Engineer: The target is 8-oxo-dGTP diphosphatase from Granulosicoccus: MKTIDVVAGVIFNGSGDKVLLALRKPEQHQGNRWEFPGGKLEAGEALQDGLVRELQEEIGIVVTQCQPRTIIEHSYPDKQVRLHFWDVTAFEGEPAGCEGQTLRWLALAELGALEFPEANQAIVNELLAAAIK

The starting antibody Fv, numbered sequentially along each chain, is: VH: EVQLQESGPSLVKPSQTLSLTCSVTGDSVTRSDWSWIRKFPGNKLEYMGYINVRGGTNYHPSLKSRISITRDTSKNQYYLQLNSVTTEDTATYYCASLGRGVWGAGTTVTVSS VL: DIVLTQSPATLSVTPGDSVSLSCRASQSILQYLHWYQQKSHESPRLLIKYAKTLESGIPSRFSGSGSGTDFTLSINSVETEDFGMYFCQQDASPNYTFGGGTKLEIK

Backbone model:
């Protein structure tokens, strides 16, 4: 079975109470779904380097501090995806949707009101639980 | 199939610079993170550092003051320089892509006067 | 640095025995733990990635388990080609570390 490694950022604002998400526009393919910024890891690429590369390409930031948070595995009929979620707690630059996506800072407590892909529900639940504490 | 081969001197005198080359075949040196790892007498492995797909480096803090990892994309090679070696740097040196699980055969370097 | 402690240092077994090798991390590394085999005069061979994912071409008698700080490599029915050194390695932080190794030897 082929396993695909994907790295995604849980990007915190300066005060740590909000995370940065991307929303595809309604008129685009798969519109109105919320996403954690990230992408596929290249062969042989270290996870932190893949995270830095993807976030620079997609949202124009340079990550300066990150650490692993959780791994979520999701099976499809022809492949298995391993989602590496990493906290981003410091970065340089101002986030912008470099690929046309709309970016939005959302309070952790508000994540429960949003629609996410099924594969991301575990990370959303984990972040919601942390916000209640 | 990606293959790695180390080359360089087998004997280096204390205080000199150890210079090693890793030749990469089967893929571009720009398409992976490439590491140097060494194995001491007694079978202890130590990660030394890597160079990433964009040419950025990460070094183990204990070596940071004397290590340099570089690459030459036209020769499809990457390099280790370790300055001011001592007898404690005697080891078998491997080049590797840890993410792919691919290692070279290793080259033994002895530091002795 | 994240310290990986492997035990036992040496494990003497007869072919056909089943064994478990331990790796313990000094702090949580989630599933960012990988297992290598190294036989005499050979380079390390990746067996298991991310604690439990068996690499292509590795026999199914090998398996990995664990997360957080405690990890196990299991070999069901050891074969003569399995004798050698086994190392764990973590990449949860940029300063990758290896365990001290377990020598699997014939009794």
């Amino acid at each position: 079975m082929k396993t695909i490694d994907v790295v995604a950022g849980v990007i915190f604002n300066g005060s740590g109470d909000k995370v940065l998400l991307a929303l595809r526009k309604p008129e685009q393919h798969q519109g109105n779904r919320w996403e954690f910024p990230g992408g596929k890891l290249e062969a042989g690429e270290a996870l932190q380097d893949g995270l830095v590369r993807e976030l620079q390409e997609e949202i124009g930031i340079v990550v300066t501090q990150c650490q692993p948070r959780t791994i979520i595995e999701h099976s499809y009929p022809d492949k298995q995806v391993r989602l590496h979620f990493w906290d981003v707690t410091a970065f340089e630059g101002e986030p912008a949707g470099c690929e046309g996506q709309t970016l939005r800072w959302l309070a952790l407590a508000e994540l429960g009101a949003l629609e996410f892909p099924e594969a991301n529900q575990a990370i959303v639940n984990e972040l919601l639980a942390a916000a209640i504490k | 199939e990606v293959q790695l081969q180390e080359s360089g001197p087998s004997l280096v005198k204390p205080s000199q610079t150890l210079s090693l080359t890793c030749s990469v075949t089967g893929d571009s040196v720009t398409r992976s993170d490439w590491s140097w790892i060494r194995k001491f007498p007694g079978n202890k492995l130590e990660y030394m550092g890597y160079i990433n797909v964009r040419g950025g480096t990460n070094y183990h803090p204990s070596l940071k003051s004397r290590i340099s990892i570089t690459r030459d994309t036209s020769k499809n090679q990457y390099y280790l320089q370790l300055n001011s070696v001592t007898t404690e740097d005697t080891a078998t040196y491997y080049c590797a892509s840890l993410g792919r699980g691919v290692w070279g055969a290793g080259t033994t370097v002895t530091v002795s006067s | 640095d994240i310290v990986l402690t492997q035990s036992p240092a040496t494990l003497s077994v007869t072919p056909g025995d089943s064994v478990s090798l331990s790796c313990r991390a000094s702090q949580s590394i989630l599933q960012y733990l990988h297992w290598y085999q190294q036989k005499s005069h050979e380079s390390p061979r990746l067996l298991i990635k991310y604690a439990k994912t068996l690499e292509s071409g590795i026999p199914s008698r090998f398996s990995g388990s664990g997360s957080g700080t405690d990890f196990t490599l299991s070999i069901n029915s050891v074969e003569t080609e399995d004798f050698g050194m086994y190392f764990c390695q973590q990449d949860a932080s940029p300063n990758y570390t290896f365990g001290g190794g377990t020598k699997l030897e014939i009794k």

Analyst: All structures and outcomes here are computed predictions, with no experimental check.

Engineer: Is heavy-chain Tyr50Ile/Arg100Asn with light-chain Tyr50Asn predicted to be a better binder than the starting design?

Analyst: No, a far poorer one. Originally, heavy-chain Tyr50 in CDR-H2 hydrogen-bonds to target Gln48 and Asp49, heavy-chain Arg100 in CDR-H3 rests on target Ala43, and light-chain Tyr50 in CDR-L2 lies against target Arg82 and His84. The candidate has no reliable pose. Losing two rings plausibly hurts, but no single substitution can be blamed.

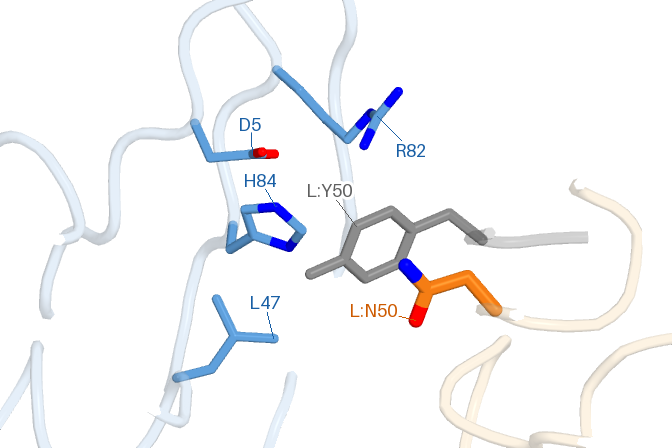
Light-chain Tyr50Asn near target Arg82 and His84, with the old side chain gray, the new one orange and target residues blue. Only one of the repeated predictions is pictured each time, with dashes for its possible hydrogen bonds; the text counts only contacts that most of the models share.

Engineer: After heavy-chain Arg100Lys with light-chain Tyr50Asn, is the binder expected to attach better?

Analyst: No, less well, and its placement is uncertain. Lysine keeps the charge of heavy-chain Arg100, while asparagine offers target Arg82 and His84 much less surface than tyrosine. That makes the light-chain change a suspect, though it is not isolated.

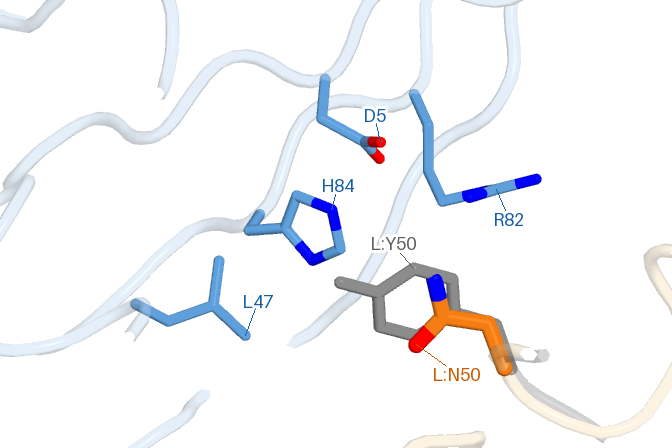
Light-chain Tyr50Asn with target Asp5, Leu47, Arg82 and His84.

Engineer: Is heavy-chain Ser32Leu/Ser97Asn with light-chain Leu30Glu a predicted improvement or regression?

Analyst: A large regression, with no dependable pose. Heavy-chain Ser32 in CDR-H1 hydrogen-bonds to the backbone of target Gly44, which a leucine side chain cannot do, while heavy-chain Ser97 only grazes that glycine. Light-chain Leu30 in CDR-L1 sits against target Pro68 and Arg69, where glutamate would put a charge beside a nonpolar ring. Any of these could contribute.

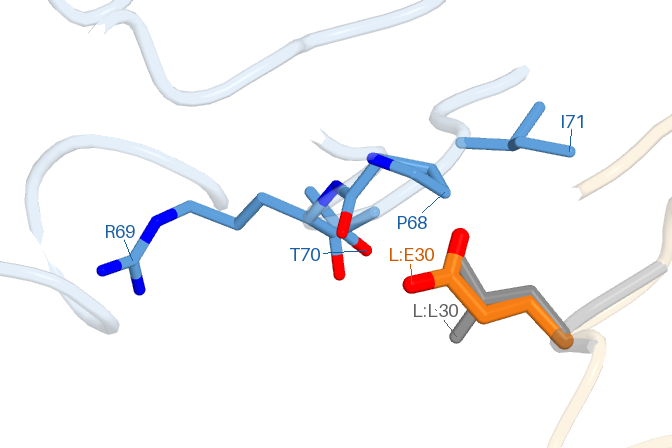
Light-chain Leu30Glu, overlaid on the earlier pose, with target Pro68, Arg69, Thr70 and Ile71.

Engineer: How does heavy-chain Arg100Ser with light-chain Tyr32Ile/Tyr50Phe alter the modelled interaction?

Analyst: It is greatly diminished, and no trustworthy pose emerges. Light-chain Tyr32 in CDR-L1 nestles among target Leu47, Pro68, Ile71 and His84 and hydrogen-bonds to His84 and Trp86. Isoleucine has neither its ring nor its hydroxyl, a likely cost. The candidate also shortens heavy-chain Arg100 and removes the hydroxyl of light-chain Tyr50, with effects that cannot be separated.

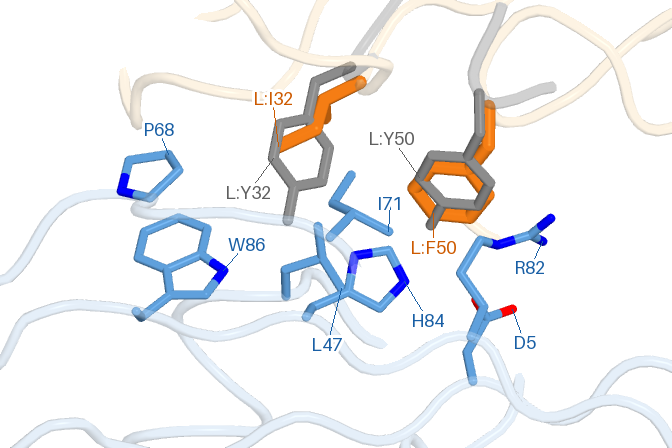
Light-chain Tyr32Ile/Tyr50Phe with target Leu47, Pro68, Ile71, Arg82, His84 and Trp86.

Engineer: True or false: heavy-chain Val53Leu with light-chain Tyr32Arg/Tyr96Ile changes predicted binding very little.

Analyst: False; it deteriorates, and the pose is unresolved. Heavy-chain Val53 only brushes target Glu45, as light-chain Tyr96 does target Ala46 and Gln48. The heavily engaged residue is light-chain Tyr32, and a flexible, charged arginine probably suits its largely nonpolar surroundings poorly.

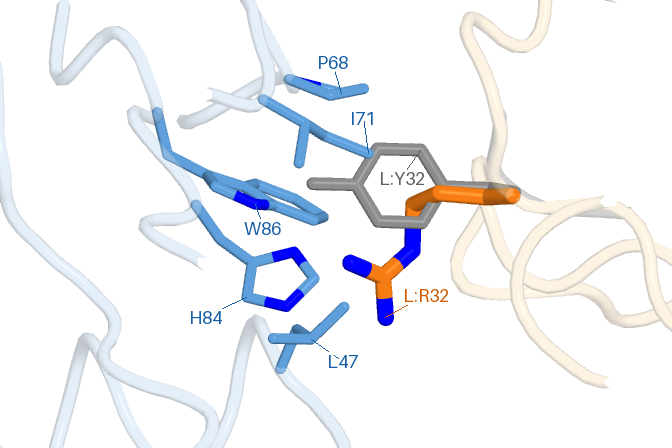
Light-chain Tyr32Arg, overlaid on the earlier pose, with target Leu47, Pro68, Ile71, His84 and Trp86.

Engineer: Does heavy-chain Asn52Tyr with light-chain Tyr32Phe/Tyr50His make a better predicted binder?

Analyst: No, a much poorer one, without a credible pose. Phenylalanine keeps the ring of light-chain Tyr32 but cannot hydrogen-bond to target His84 and Trp86. Heavy-chain Asn52, which touches target Asp49, becomes much bulkier, and light-chain Tyr50 becomes smaller and more polar. The missing hydroxyl at light-chain position 32 is one possible cause among several. The starting sequence remains the working design.

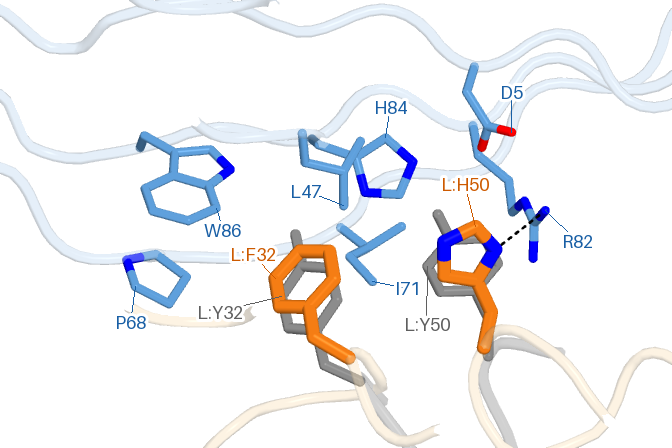
Light-chain Tyr32Phe/Tyr50His with target Leu47, Ile71, Arg82, His84 and Trp86.

Engineer: After light-chain Pro94Arg, is the binder expected to attach better?

Analyst: Yes, it attaches better in the prediction. The proline in CDR-L3 hardly reaches target Gln48, whereas arginine lies along it and forms a salt bridge with Asp49 on the same helix. Heavy-chain Arg54 also gains a salt bridge to target Glu57, although light-chain Lys52 loses one to target Glu73 and other contacts shift. A long, positive side chain seems to suit this acidic helix. This becomes the working design.

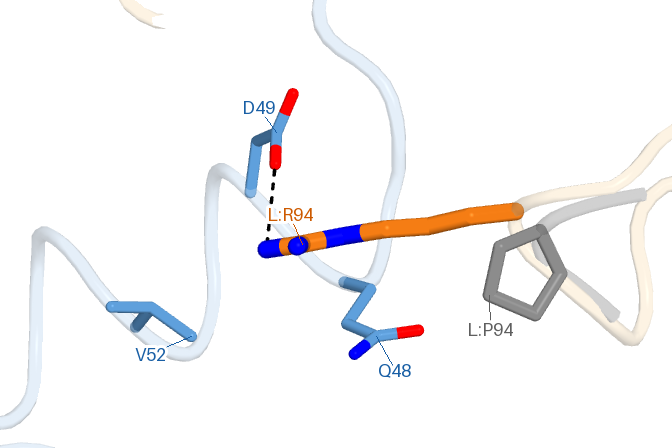
Light-chain Pro94Arg with target Gln48, Asp49 and Val52.

Engineer: Is light-chain Arg94Gly an improvement or a regression in the prediction?

Analyst: A regression. Glycine gives up the salt bridge to target Asp49 and most contact with Gln48, and hydrogen bonds gained elsewhere do not compensate. This suggests the earlier benefit comes from arginine itself, beyond simply removing a rigid proline. The arginine stays.

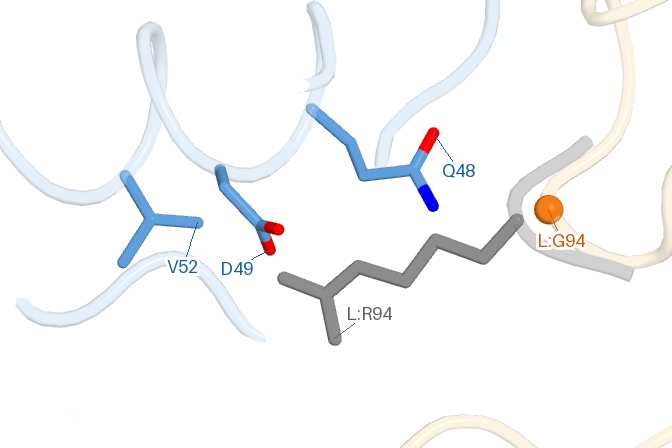
Light-chain Arg94Gly with target Gln48, Asp49 and Val52.

Engineer: How does light-chain Tyr50Arg/Asp91Asn alter the computed interaction?

Analyst: Its predicted strength is about unaltered. The new arginine still touches target Arg82, but brings like charges together and leaves His84. Light-chain position 91 only skims target Leu47 either way. Light-chain Tyr32 loses its hold on target Trp86, while heavy-chain Asn52 gains a hydrogen bond to target Asp49 and heavy-chain Arg54 a salt bridge to target Glu42. These may cancel out, and the working design stands.

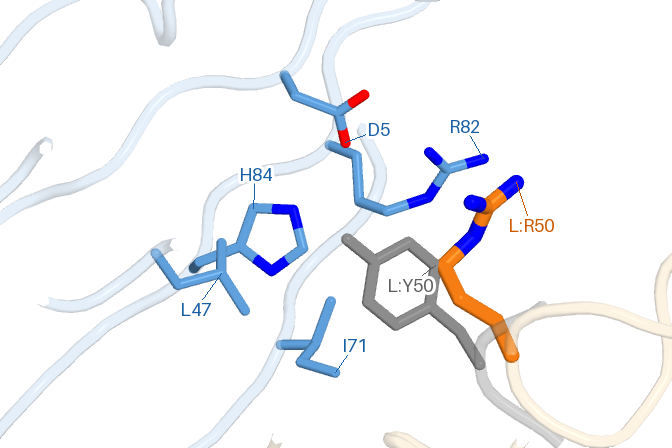
Light-chain Tyr50Arg with target Asp5, Ile71, Arg82 and His84.

Engineer: True or false: heavy-chain Val53Ile with light-chain Thr53Asp changes predicted binding very little.

Analyst: False; it improves. In CDR-H2, isoleucine's extra carbon turns a glancing touch on target Glu42 and Glu45 into real packing. In CDR-L2, the threonine is by now only loosely in contact, while aspartate forms a salt bridge with target Arg82, despite the like charge of Glu73 nearby. Either substitution could supply the gain, and both are carried forward.

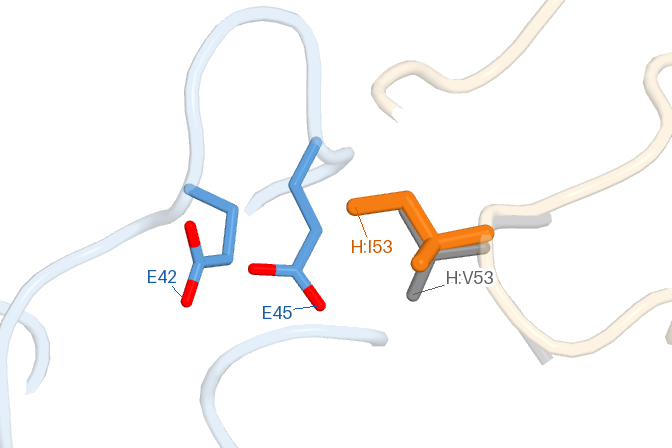
Heavy-chain Val53Ile with target Glu42 and Glu45.

Engineer: Is heavy-chain Arg31Tyr with light-chain Tyr50Lys predicted to be a better binder than the working design?

Analyst: No, a far poorer one. Heavy-chain position 31 scarcely meets target Ala43 before or after. The lysine keeps contact with target Arg82 and His84 but sets a positive charge beside Arg82, and light-chain Tyr32 loses its hydrogen bond to target Trp86. The candidate with light-chain Arg50 shares both drawbacks yet holds level, so they do not fully explain this drop.

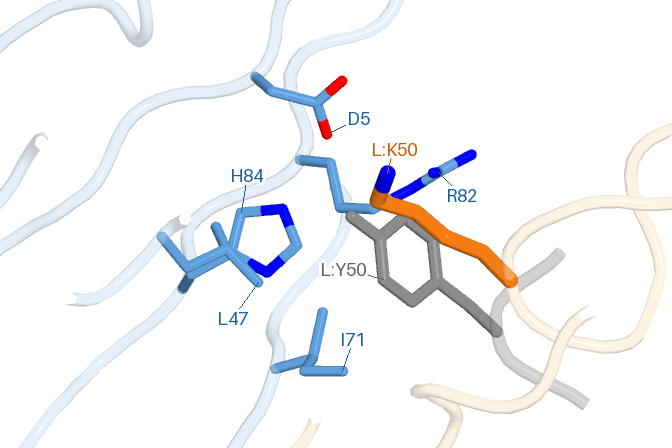
Light-chain Tyr50Lys with target Asp5, Ile71, Arg82 and His84.

Engineer: After light-chain Lys52Arg/Asp53Glu, is the binder expected to attach better?

Analyst: No, about as before. Light-chain Lys52 has regained its salt bridge to target Glu73 in the working design, whereas arginine finds no stable partner. Glutamate keeps the bridge to target Arg82 and avoids the close approach to Glu73. A lost attraction may balance a relieved repulsion. Neither substitution is kept.

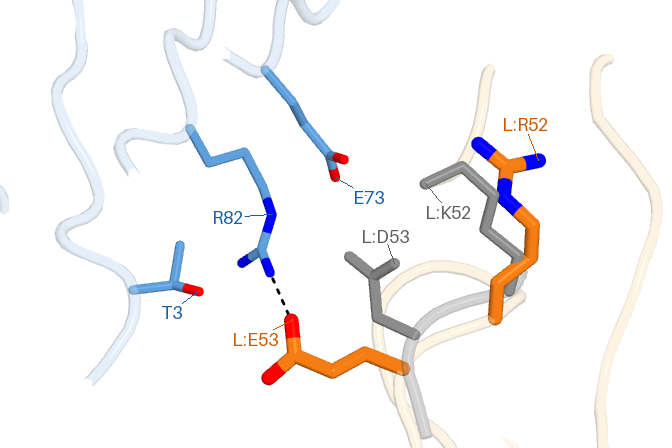
Light-chain Lys52Arg/Asp53Glu with target Thr3, Glu73 and Arg82.

Engineer: Is heavy-chain Asp33Ser with light-chain Leu30Ala/Tyr50Phe a predicted improvement or regression?

Analyst: A large improvement. Heavy-chain Asp33 in CDR-H1 hydrogen-bonds to the backbone of target Gly44 and Ala46, but sits close to the negative Asp49. Serine touches this region only lightly and removes that repulsion. Light-chain Ala30 largely withdraws from target Pro68 and Arg69, while its neighbor, light-chain Gln31, gains hydrogen bonds to target Thr70 and the Ile71 backbone. Light-chain Phe50 keeps contact with target Arg82 and His84 and adds Ile71. Charge relief and a closer light-chain fit are both plausible causes, and all three substitutions enter the working design.

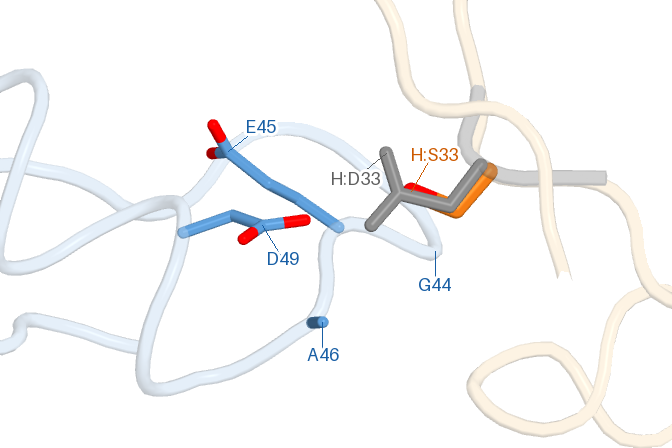
Heavy-chain Asp33Ser with target Gly44, Glu45, Ala46 and Asp49.

Engineer: How does light-chain Phe50Met alter the modelled interaction?

Analyst: It is sharply diminished. Methionine still reaches target Ile71 and His84 but no longer Arg82, and light-chain Gln31 loses both hydrogen bonds to the target strand. Hydrophobicity alone appears insufficient here. The flat ring probably supports the arginine and helps seat the neighboring loop, so phenylalanine stays.

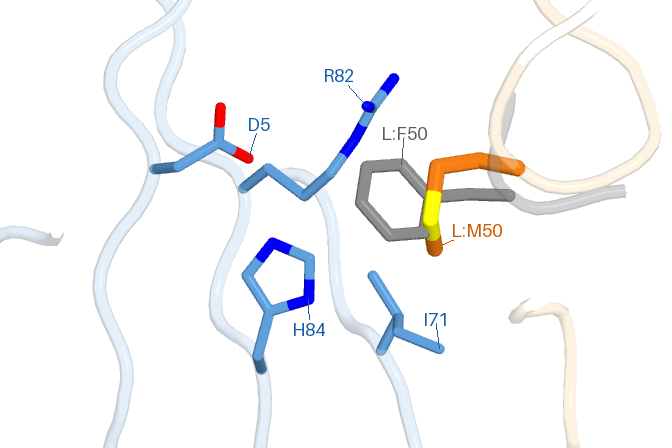
Light-chain Phe50Met with target Asp5, Ile71, Arg82 and His84.

Engineer: True or false: light-chain Tyr32Lys/Phe50Leu/Asp53Leu changes predicted binding very little.

Analyst: False; it deteriorates greatly, leaving no convincing pose. The candidate removes the tyrosine bonded to target His84 and Trp86, the phenylalanine spanning Ile71, Arg82 and His84, and the aspartate paired with Arg82. Their combined loss probably undoes the light chain's grip on these strands.

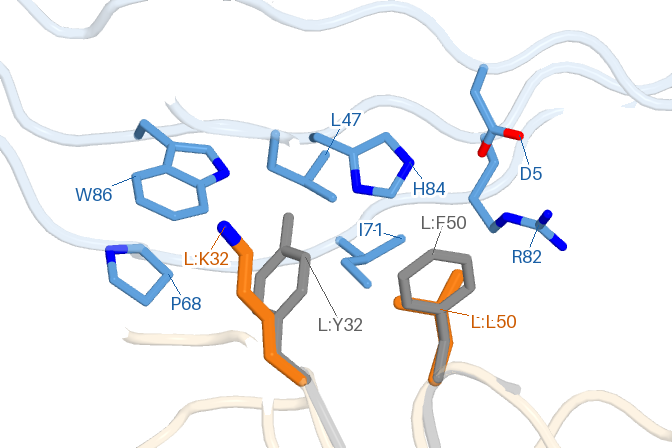
Light-chain Tyr32Lys/Phe50Leu, overlaid on the earlier pose, with target Ile71, Arg82, His84 and Trp86.

Engineer: Does heavy-chain Gly99Ala make a better predicted binder?

Analyst: No, they are on par. The added methyl in CDR-H3 settles against target Gly44, which the glycine only grazes. Heavy-chain Ser32 shifts its hydrogen bond from the backbone of target Ala43 to Gly44, and heavy-chain Arg54 loses its salt bridge to target Glu57. The exchange seems even, and the glycine stays.

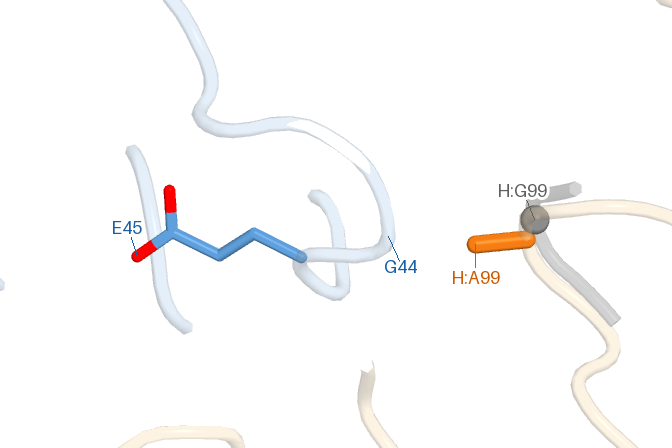
Heavy-chain Gly99Ala with target Gly44 and Glu45.

Engineer: Which design comes out best overall?

Analyst: The one with heavy-chain Asp33Ser/Val53Ile and light-chain Leu30Ala/Tyr50Phe/Thr53Asp/Pro94Arg. It has a confidently modelled interface and is predicted to bind far better than the start: VH: EVQLQESGPSLVKPSQTLSLTCSVTGDSVTRSSWSWIRKFPGNKLEYMGYINIRGGTNYHPSLKSRISITRDTSKNQYYLQLNSVTTEDTATYYCASLGRGVWGAGTTVTVSS VL: DIVLTQSPATLSVTPGDSVSLSCRASQSIAQYLHWYQQKSHESPRLLIKFAKDLESGIPSRFSGSGSGTDFTLSINSVETEDFGMYFCQQDASRNYTFGGGTKLEIK

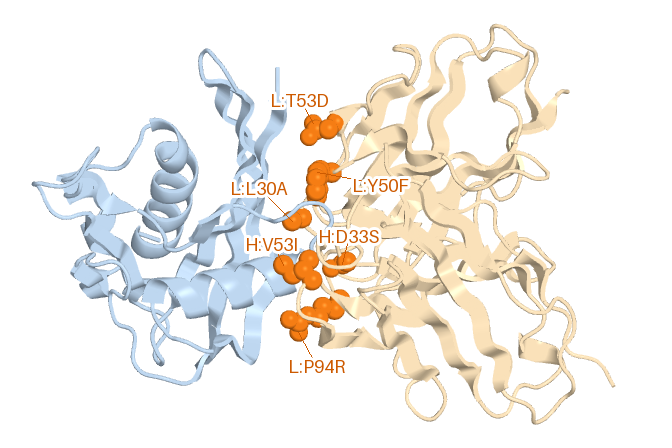
The final complex, with the target pale blue, the binder pale orange and side chains differing from the start as orange spheres.

Engineer: What does this target want from a binder?

Analyst: The predictions favor two aromatic residues against its strands. Light-chain Tyr32 fits among target Leu47, Pro68 and Ile71 and hydrogen-bonds to His84 and Trp86. Every candidate replacing it fares worse, though each carries other substitutions. Light-chain Phe50 covers target Ile71, Arg82 and His84, and light-chain Gln31 adds hydrogen bonds alongside.

Around them, the predictions favor complementary charges: light-chain Arg94 with target Asp49, light-chain Asp53 or a glutamate with target Arg82, light-chain Lys52 with target Glu73, and heavy-chain Arg54 with target Glu57. Only the Arg94 pairing is supported by single substitutions. Heavy-chain Tyr50 and Asn52 supply hydrogen bonds to target Asp49, while heavy-chain Ser32, Ile53 and Arg100 hold the target loop from Glu42 to Gly44. Small, neutral residues at heavy-chain position 33 and light-chain position 30 are favored as part of a combination.

The predictions argue against replacing light-chain Tyr32, trading light-chain Phe50 for a flexible side chain, shortening light-chain Arg94 and, more tentatively, placing an acidic residue beside target Asp49.